Side-chain swaps in a minibinder against a Chloroflexota peptidase A2 domain-containing protein

The target is a peptidase A2 domain-containing protein from Chloroflexota.

Target sequence: MSEAYSRSARPAMPALHVRLYSSDTERSTESLPALVDTGADATIVPIRRLLEIGAEETAPGWLRGITGERLPVALYFIDIRLDHLAIPGVRVIASVTEEFILLGRDVLNKLPLLLDGPQQQTEVLDDVTANRLRARREP

Starting binder sequence: MKLTFEEYERELRKEFKKLFKKYPSVKGTIYIIRETFPVYPDLKSDDKEDAKKFLLELHDIILEVKKKQ

Predicted starting complex, target first:
Amino acid sequence: MSEAYSRSARPAMPALHVRLYSSDTERSTESLPALVDTGADATIVPIRRLLEIGAEETAPGWLRGITGERLPVALYFIDIRLDHLAIPGVRVIASVTEEFILLGRDVLNKLPLLLDGPQQQTEVLDDVTANRLRARREP
Amino acid sequence: MKLTFEEYERELRKEFKKLFKKYPSVKGTIYIIRETFPVYPDLKSDDKEDAKKFLLELHDIILEVKKKQ
């Protein structure tokens, strides 16, 4: 199923809908828009959503700032769910700045994604389609 | 009509002081980064409910001040 890019950014960014789930509390969010950011190492989640599902903070982590300084970050352990696919045990960075979920490569590298820029559609490919495309890369 | 980084930081620091007074169990430092203005709290508290409330209010404050940019 394809999803339209988000126009919350200019130029528009690829986007998906996800649910956030905590196995500790067995609570989930509703379906939420998430921006696809292949430039990001890690997934960033607004703190409100992590607290809503009662996700537990893990040991702190660190980000490297633009000037090279290390900044402490709070990490939370959650599952990220799409329609019929789940990515368990993601250590996400809590944000008090961002309004939107930013999906980084920790999540994106586990998804067969199609980014159709001219149509501004993002799609998580099913196994049949993904395998067909992989076969085409080799003679 | 738009805030400079210095005005933005000054306004946030006023609100942070109020927030620390409201939740005396919450201690720590809040980092503000000049370039894209992200905010990184480094907090400690022995009262988990106060820490949760602090973080929720902190996020609301930051979003409200960002609207002035």
């Amino acid at each position: 199923m394809s999803e339209a890019y988000s126009r919350s950014a200019r130029p528009a960014m690829p986007a998906l809908h996800v649910r956030l789930y905590s196995s500790d509390t067995e609570r989930s969010t509703e379906s939420l828009p998430a921006l696809v950011d292949t430039g990001a190492d890690a997934t960033i989640v607004p703190i409100r959503r992590l607290l809503e599902i009662g996700a537990e903070e893990t040991a702190p982590g660190w980000l490297r700032g633009i000037t090279g300084e290390r900044l402490p970050v709070a990490l939370y352990f959650i599952d990220i769910r799409l329609d019929h696919l789940a990515i368990p045990g993601v250590r996400v960075i809590a944000s008090v700045t961002e309004e939107f979920i930013l999906l980084g490569r920790d999540v994106l590298n586990k998804l067969p994604l199609l980014l159709d820029g001219p149509q501004q559609q993002t799609e998580v490919l099913d196994d049949v389609t993904a395998n067909r495309l992989r076969a085409r890369r080799e003679p | 009509m738009k805030l400079t980084f210095e005005e933005y930081e000054r306004e946030l620091r006023k609100e942070f002081k109020k927030l620390f007074k409201k939740y005396p169990s919450v201690k720590g430092t809040i980092y503000i980064i000049r370039e894209t203005f992200p905010v990184y709290p480094d907090l400690k508290s022995d009262d988990k409910e106060d820490a949760k409330k602090f973080l929720l209010e902190l996020h609301d404050i930051i979003l409200e001040v960002k609207k002035k940019q």

All the structures and effects described here are computational, so each outcome is a prediction rather than a measurement.

The first variant, K52V in the binder's second helix, is predicted to impair binding. Lys52 rests against the target's Leu51, and valine keeps that contact, so the contacts alone do not explain the loss. Valine is shorter and less comfortable in a helix, and either property may count against it. The starting design remains the template on which swaps are made.

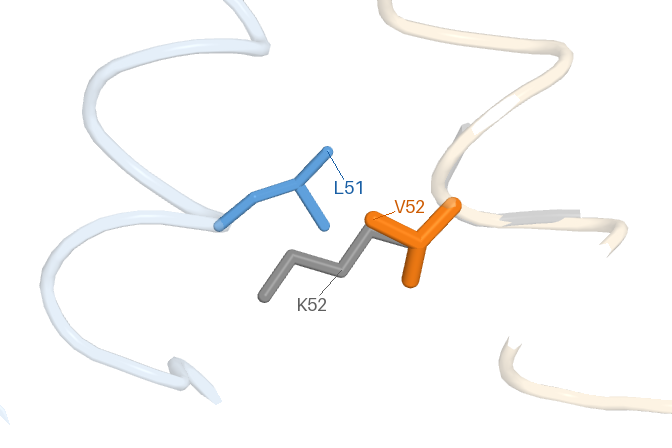
K52V beside the target's Leu51, with the old side chain in gray, the new one in orange and target residues in blue. The close-ups each come from a single predicted structure, whose polar contacts are dashed; only those that persist from model to model count as bonds in the text.

With H59E, in the same helix, predicted binding is much weaker. The binder's His59 lies against the target's Ile47, Val96 and Thr97 and hydrogen-bonds to the backbone of Glu98. With glutamate there, the binder can no longer be placed reliably. A negative charge probably sits badly among nonpolar side chains and close to the acidic Glu98. His59 stays.

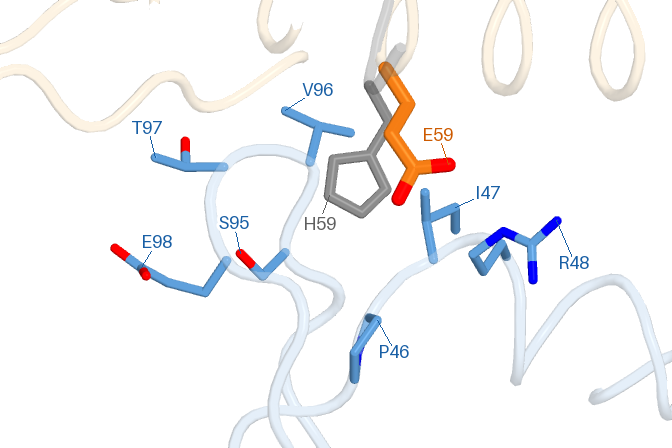
H59E with the target's Ile47, Val96, Thr97 and Glu98 among the residues around it.

Y40F, in the binder's second strand, leaves predicted binding about the same. Tyr40 nestles against the target's Leu63, Leu71 and Val73, and phenylalanine meets the same residues. This suggests that the ring does the work on this hydrophobic patch and the hydroxyl adds little. The template keeps its tyrosine.

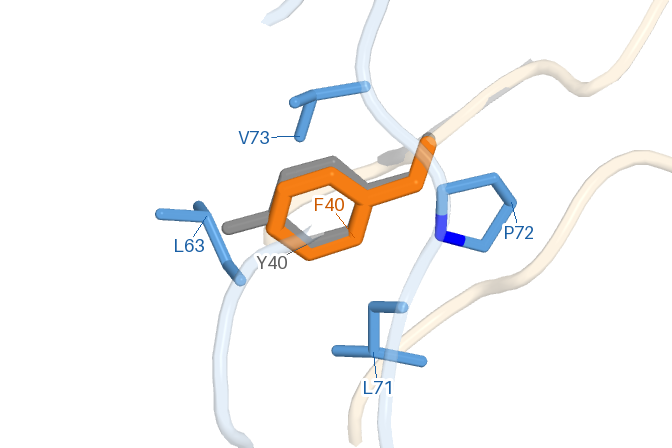
Y40F with the target's Leu63, Leu71, Pro72 and Val73.

The loop swap E35A is predicted to impair binding. The binder's Glu35 leans on the target's Ile66, which alanine only grazes. Even a charged residue can offer its methylene groups to a hydrophobic neighbor, so the loss of that contact may be part of the cost. The swap is dropped.

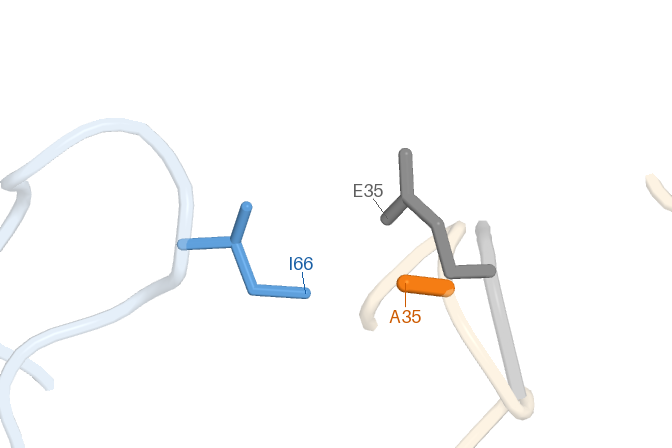
E35A next to the target's Ile66.

Predicted binding is also weaker with E35Q. Glutamine is nearly the same size as glutamate, yet it too makes only glancing contact with the target's Ile66. Length alone therefore cannot account for both results. The charge may help position the binder's loop, although the contacts show no partner for it on the target. Glu35 is retained.

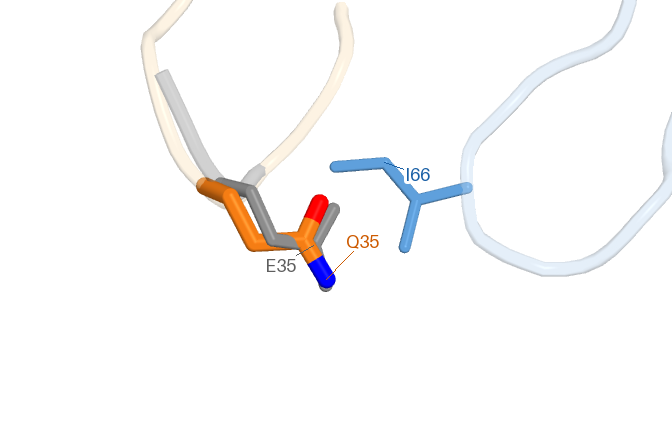
E35Q next to the target's Ile66.

L56E, in the binder's second helix, is predicted to impair binding severely. Leu56 fits against Arg48 and Leu51 on a target helix. Glutamate might seem a natural partner for the arginine, but the variant yields no dependable bound arrangement. The likely reading is that this spot needs the nonpolar fit of leucine more than an opposite charge, and leucine stays.

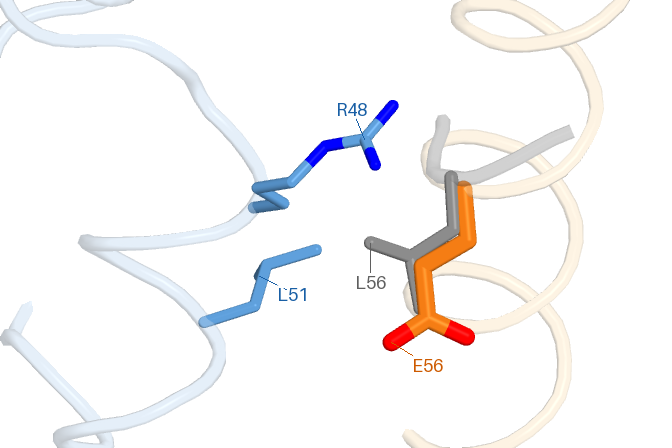
L56E with the target's Arg48 and Leu51.

Y31R, in the binder's first strand, makes predicted binding far weaker. Tyr31 lies against the target's Pro72, a common pairing of an aromatic ring with a proline ring. With arginine, the binder's position on the target becomes uncertain. A flexible, charged chain may be a poor substitute for the flat ring, either at the interface or within the binder's own fold. The template is unchanged.

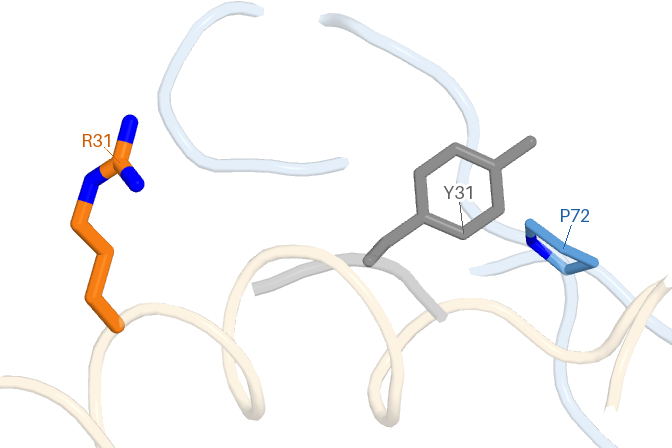
Y31R near the target's Pro72, with the variant laid onto the earlier design's pose.

I33E, further along that strand, is predicted to improve binding. The binder's Ile33 touches the target's Leu71. Glutamate preserves that contact and adds a hydrogen bond to the backbone of Ile66, something isoleucine's side chain cannot do. It also comes close to the like charge of the target's Glu69, but the new bond appears to outweigh any repulsion. This variant becomes the template.

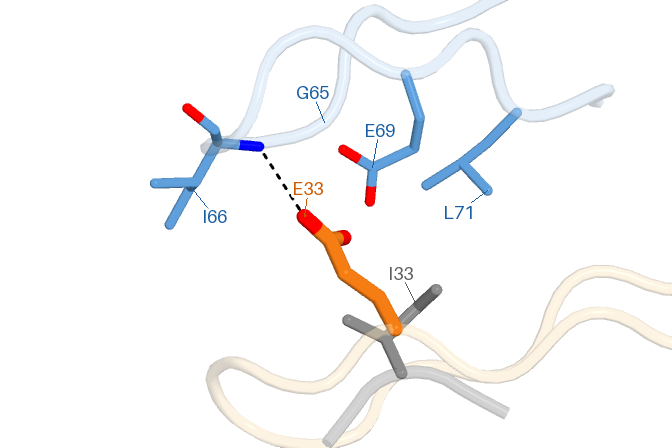
I33E with the target's Gly65, Ile66, Glu69 and Leu71.

With E11I, in the binder's first helix, predicted binding is stronger. Neither glutamate nor isoleucine makes a lasting contact with the target here, so the contacts do not explain the gain. An indirect effect through the binder's own packing or overall charge is possible. The template now carries I33E/E11I.

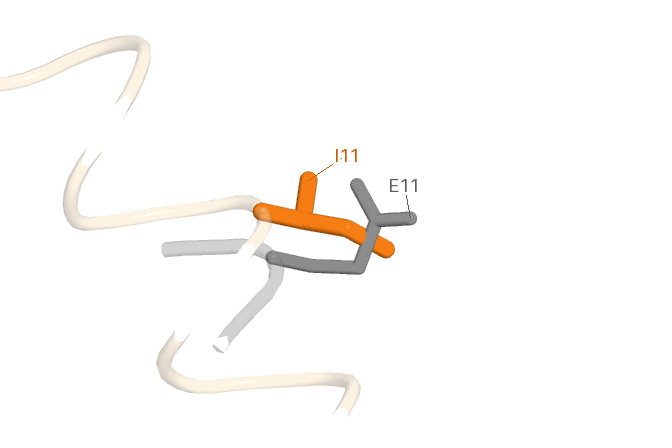
E11I, with no target residue close enough to be drawn.

L55G, in the binder's second helix, is predicted to impair binding sharply. Leu55 presses against the target's Ile47, and with glycine the model finds no convincing way to seat the binder. Glycine removes the whole hydrophobic side chain and also tends to loosen helices, and this swap cannot separate the two effects. Leu55 is kept.

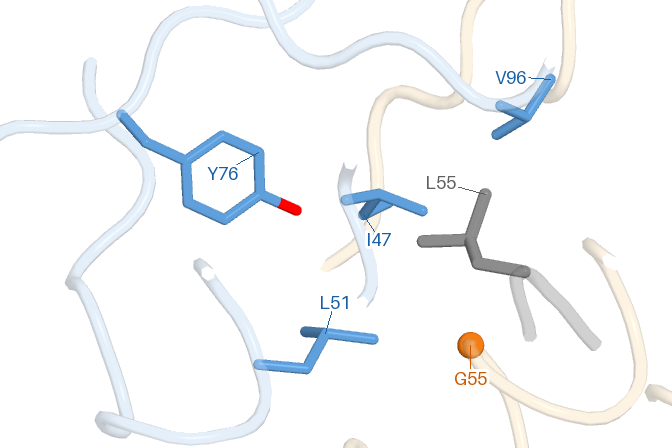
L55G with the target's Ile47, Leu51, Tyr76 and Val96.

Predicted binding is much weaker with V39P, in the binder's second strand. Val39 touches the target's Val96 with its side chain and hydrogen-bonds to Thr97 through its backbone. The proline variant has no trustworthy placement. Proline lacks the backbone amide hydrogen and restricts the shape of a strand, so it probably disrupts this backbone pairing. The swap is discarded.

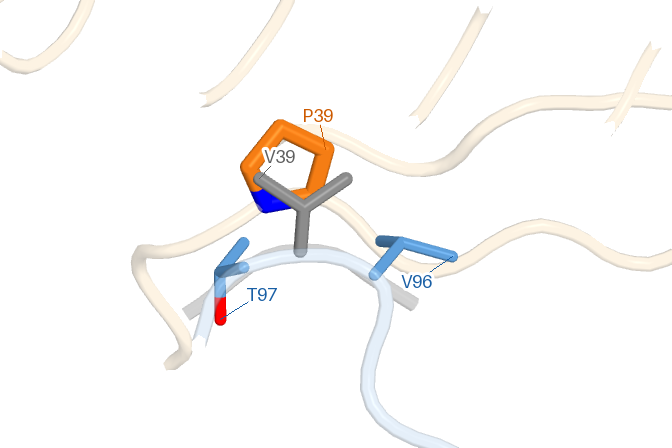
V39P with the target's Val96 and Thr97.

L56W is predicted to impair binding greatly. Tryptophan keeps the leucine's contacts with the target's Arg48 and Leu51 and extends to Glu52, while the binder's His59 picks up a contact with Arg48. More contact does not mean a better fit, since the bulky ring may force the two helices to meet less snugly. Together with L56E, this points to a need for a nonpolar side chain of moderate size. Leu56 remains.

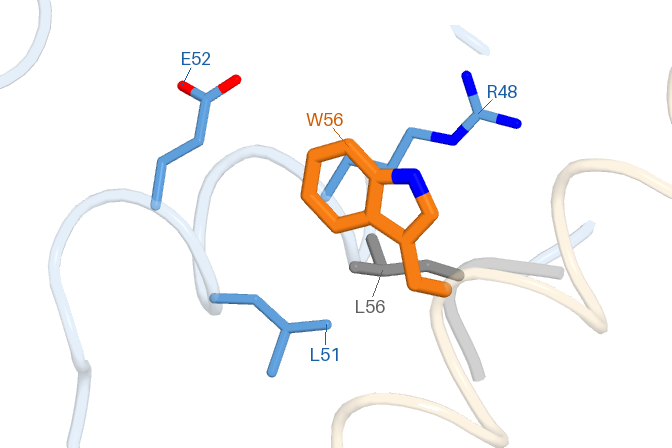
L56W with the target's Arg48, Leu51 and Glu52.

D42F, in the binder's second strand, gives weaker predicted binding. Asp42 touches the target's Pro72, and phenylalanine reaches both Pro72 and Pro60. Elsewhere, the binder's His59 regains a contact with Thr97 that the template has lost, and its Glu33 is no longer close to the target's Glu69. These changes look helpful, so they offer no clear reason for the result. The template keeps Asp42.

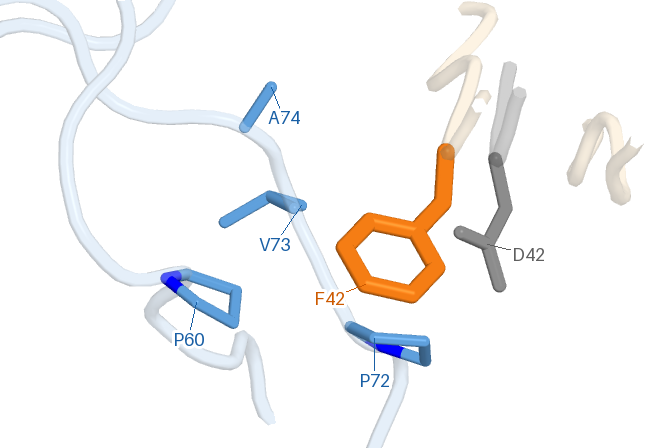
D42F with the target's Pro60, Pro72, Val73 and Ala74.

The neighboring swap P41A is predicted to impair binding heavily. The binder's Pro41 sits against the target's Val96, whereas alanine has no consistent contact with the target. His59 of the binder again touches Thr97, without making up the difference. The proline ring probably both supplies nonpolar surface and holds the strand in shape, and it stays in the template.

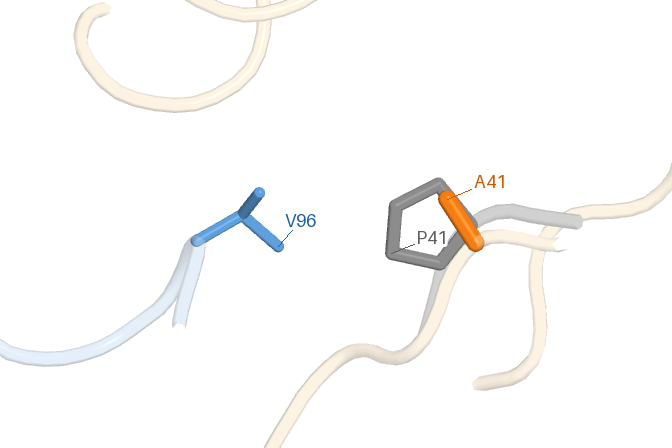
P41A beside the target's Val96.

K66R, near the end of the binder's second helix, has little effect on predicted binding. In the template, Lys66 hydrogen-bonds to the backbone of the target's Thr97 and forms a salt bridge with Glu98. Arginine keeps the salt bridge but loses the hydrogen bond, and the binder's Glu33 trades its contact with Leu71 for one with Ile66. Either positive side chain seems to serve, and lysine is retained.

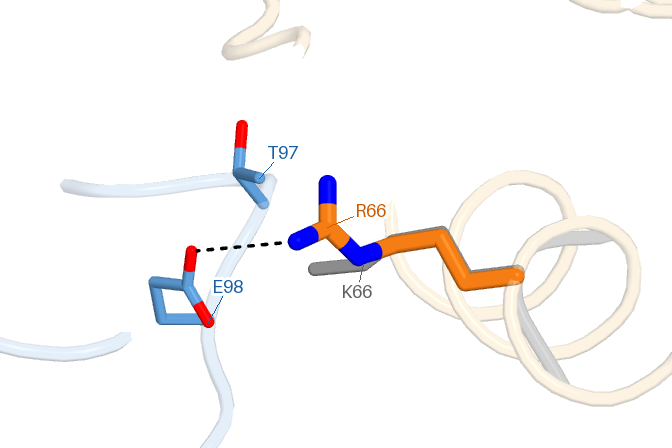
K66R with the target's Thr97 and Glu98.

P38K, in the binder's second strand, is predicted to improve binding. Pro38 only brushes the target's Thr97, while the longer lysine lies properly against it. Several other binder residues adjust. Tyr31 leaves Pro72 and hydrogen-bonds to the target's Glu69, Glu33 shifts from Leu71 to Ile66, His59 gains a contact with Pro46, and Lys66 loses its salt bridge with Glu98. The benefit may come from the new contact, from a backbone freed of proline's constraint, or from this wider resettling. P38K joins the template.

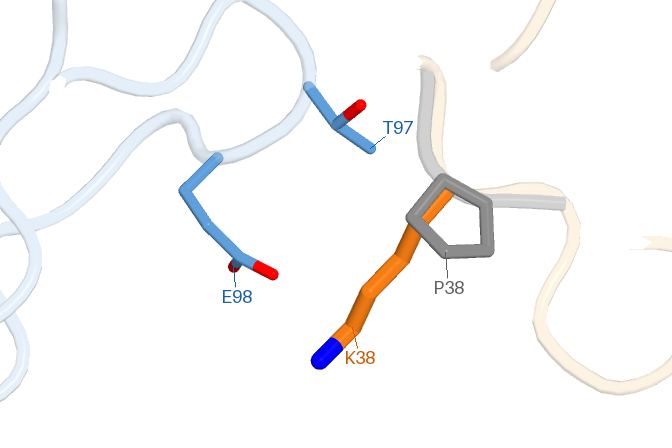
P38K with the target's Thr97 and Glu98.

Predicted binding is essentially unchanged by A51K, in the binder's second helix. Ala51 has no regular partner on the target, and lysine reaches out to form a salt bridge with the target's Glu57. Such a pair may gain little when both charges are already well served by water and a flexible chain has to be held still. The swap is not carried forward.

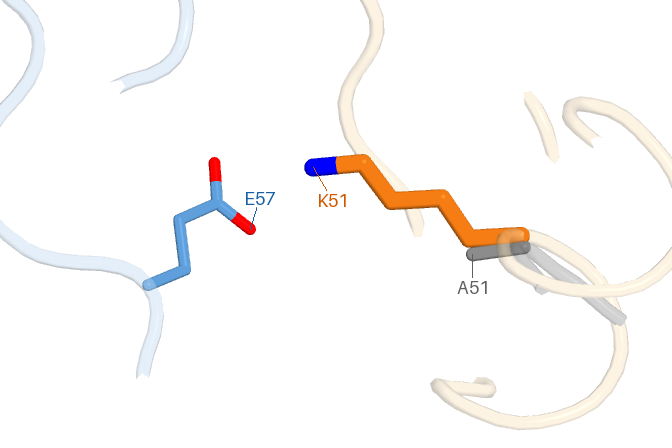
A51K with the target's Glu57.

H59Q leaves predicted binding at about the same level. Like the binder's His59, glutamine touches the target's Ile47 and Val96 and hydrogen-bonds to the backbone of Glu98. It gives up Pro46 but adds bonds to the backbones of Arg48 and Ser95, while the binder's Lys38 loses its contact with Thr97. Because glutamine is tolerated and the similarly shaped glutamate was not, albeit on an earlier template, the trouble with H59E was probably its charge and its inability to donate hydrogen bonds. The template keeps His59.

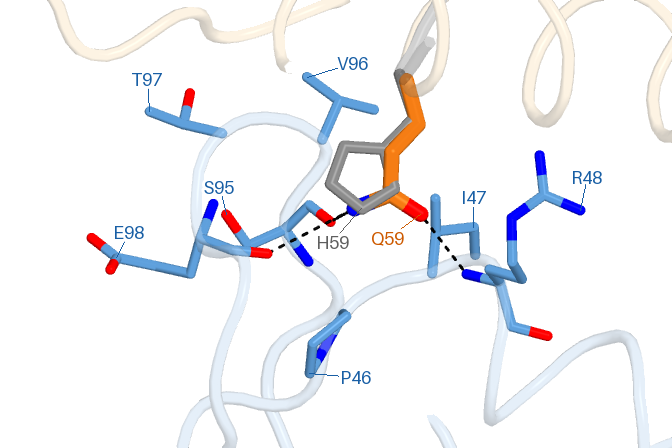
H59Q with the target's Pro46, Ile47, Arg48, Ser95, Val96 and Glu98 among the residues around it.

The best design overall carries E11I/I33E/P38K. Its predicted binding is much stronger than that of the starting design, and its interface is modelled with confidence.

Final binder sequence: MKLTFEEYERILRKEFKKLFKKYPSVKGTIYIERETFKVYPDLKSDDKEDAKKFLLELHDIILEVKKKQ

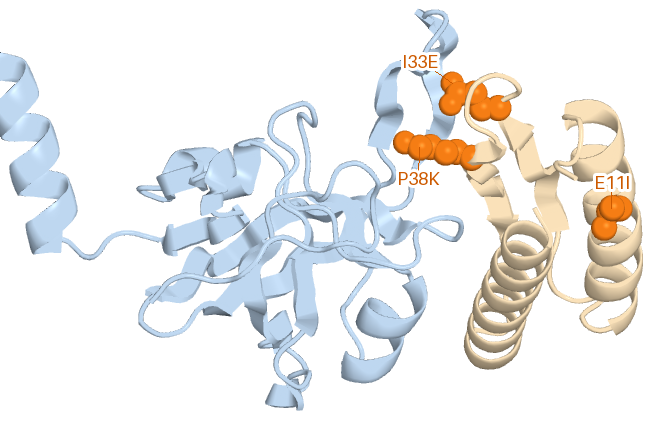
The whole final complex, with the target in pale blue, the binder in pale orange and the side chains that differ from the start as orange spheres.

The predictions favor a binder that meets this target with well-fitted nonpolar side chains and hydrogen bonds to its backbone. In the binder's second strand, that means an aromatic ring at position 40 for the target's Leu63, Leu71 and Val73, Pro41 against Val96, and Val39 with its backbone free to bond to Thr97. In the second helix, it means leucines at 55 and 56 for the target's Ile47, Arg48 and Leu51, and a neutral hydrogen-bonding residue, histidine or glutamine, at 59. The binder's Leu58 and Ile62 also cover Val96, its Leu63 meets Glu99 and its Asp60 pairs with Arg48, though none of these was varied.

Around this core, the predictions favor binder residues Glu33 and Glu35 by the target's Ile66, Tyr31 near Glu69 and Leu71, Lys38 against Thr97, and either lysine or arginine at 66. They also prefer Asp42, Lys52 and Ile11 to the alternatives tried, for reasons the contacts leave open. They argue against a negative charge at binder positions 56 or 59, a bulky ring at 42 or 56, arginine at 31, proline at 39, and trimming the side chains at 35, 41 or 55. An extra contact or salt bridge does not by itself strengthen predicted binding to this target.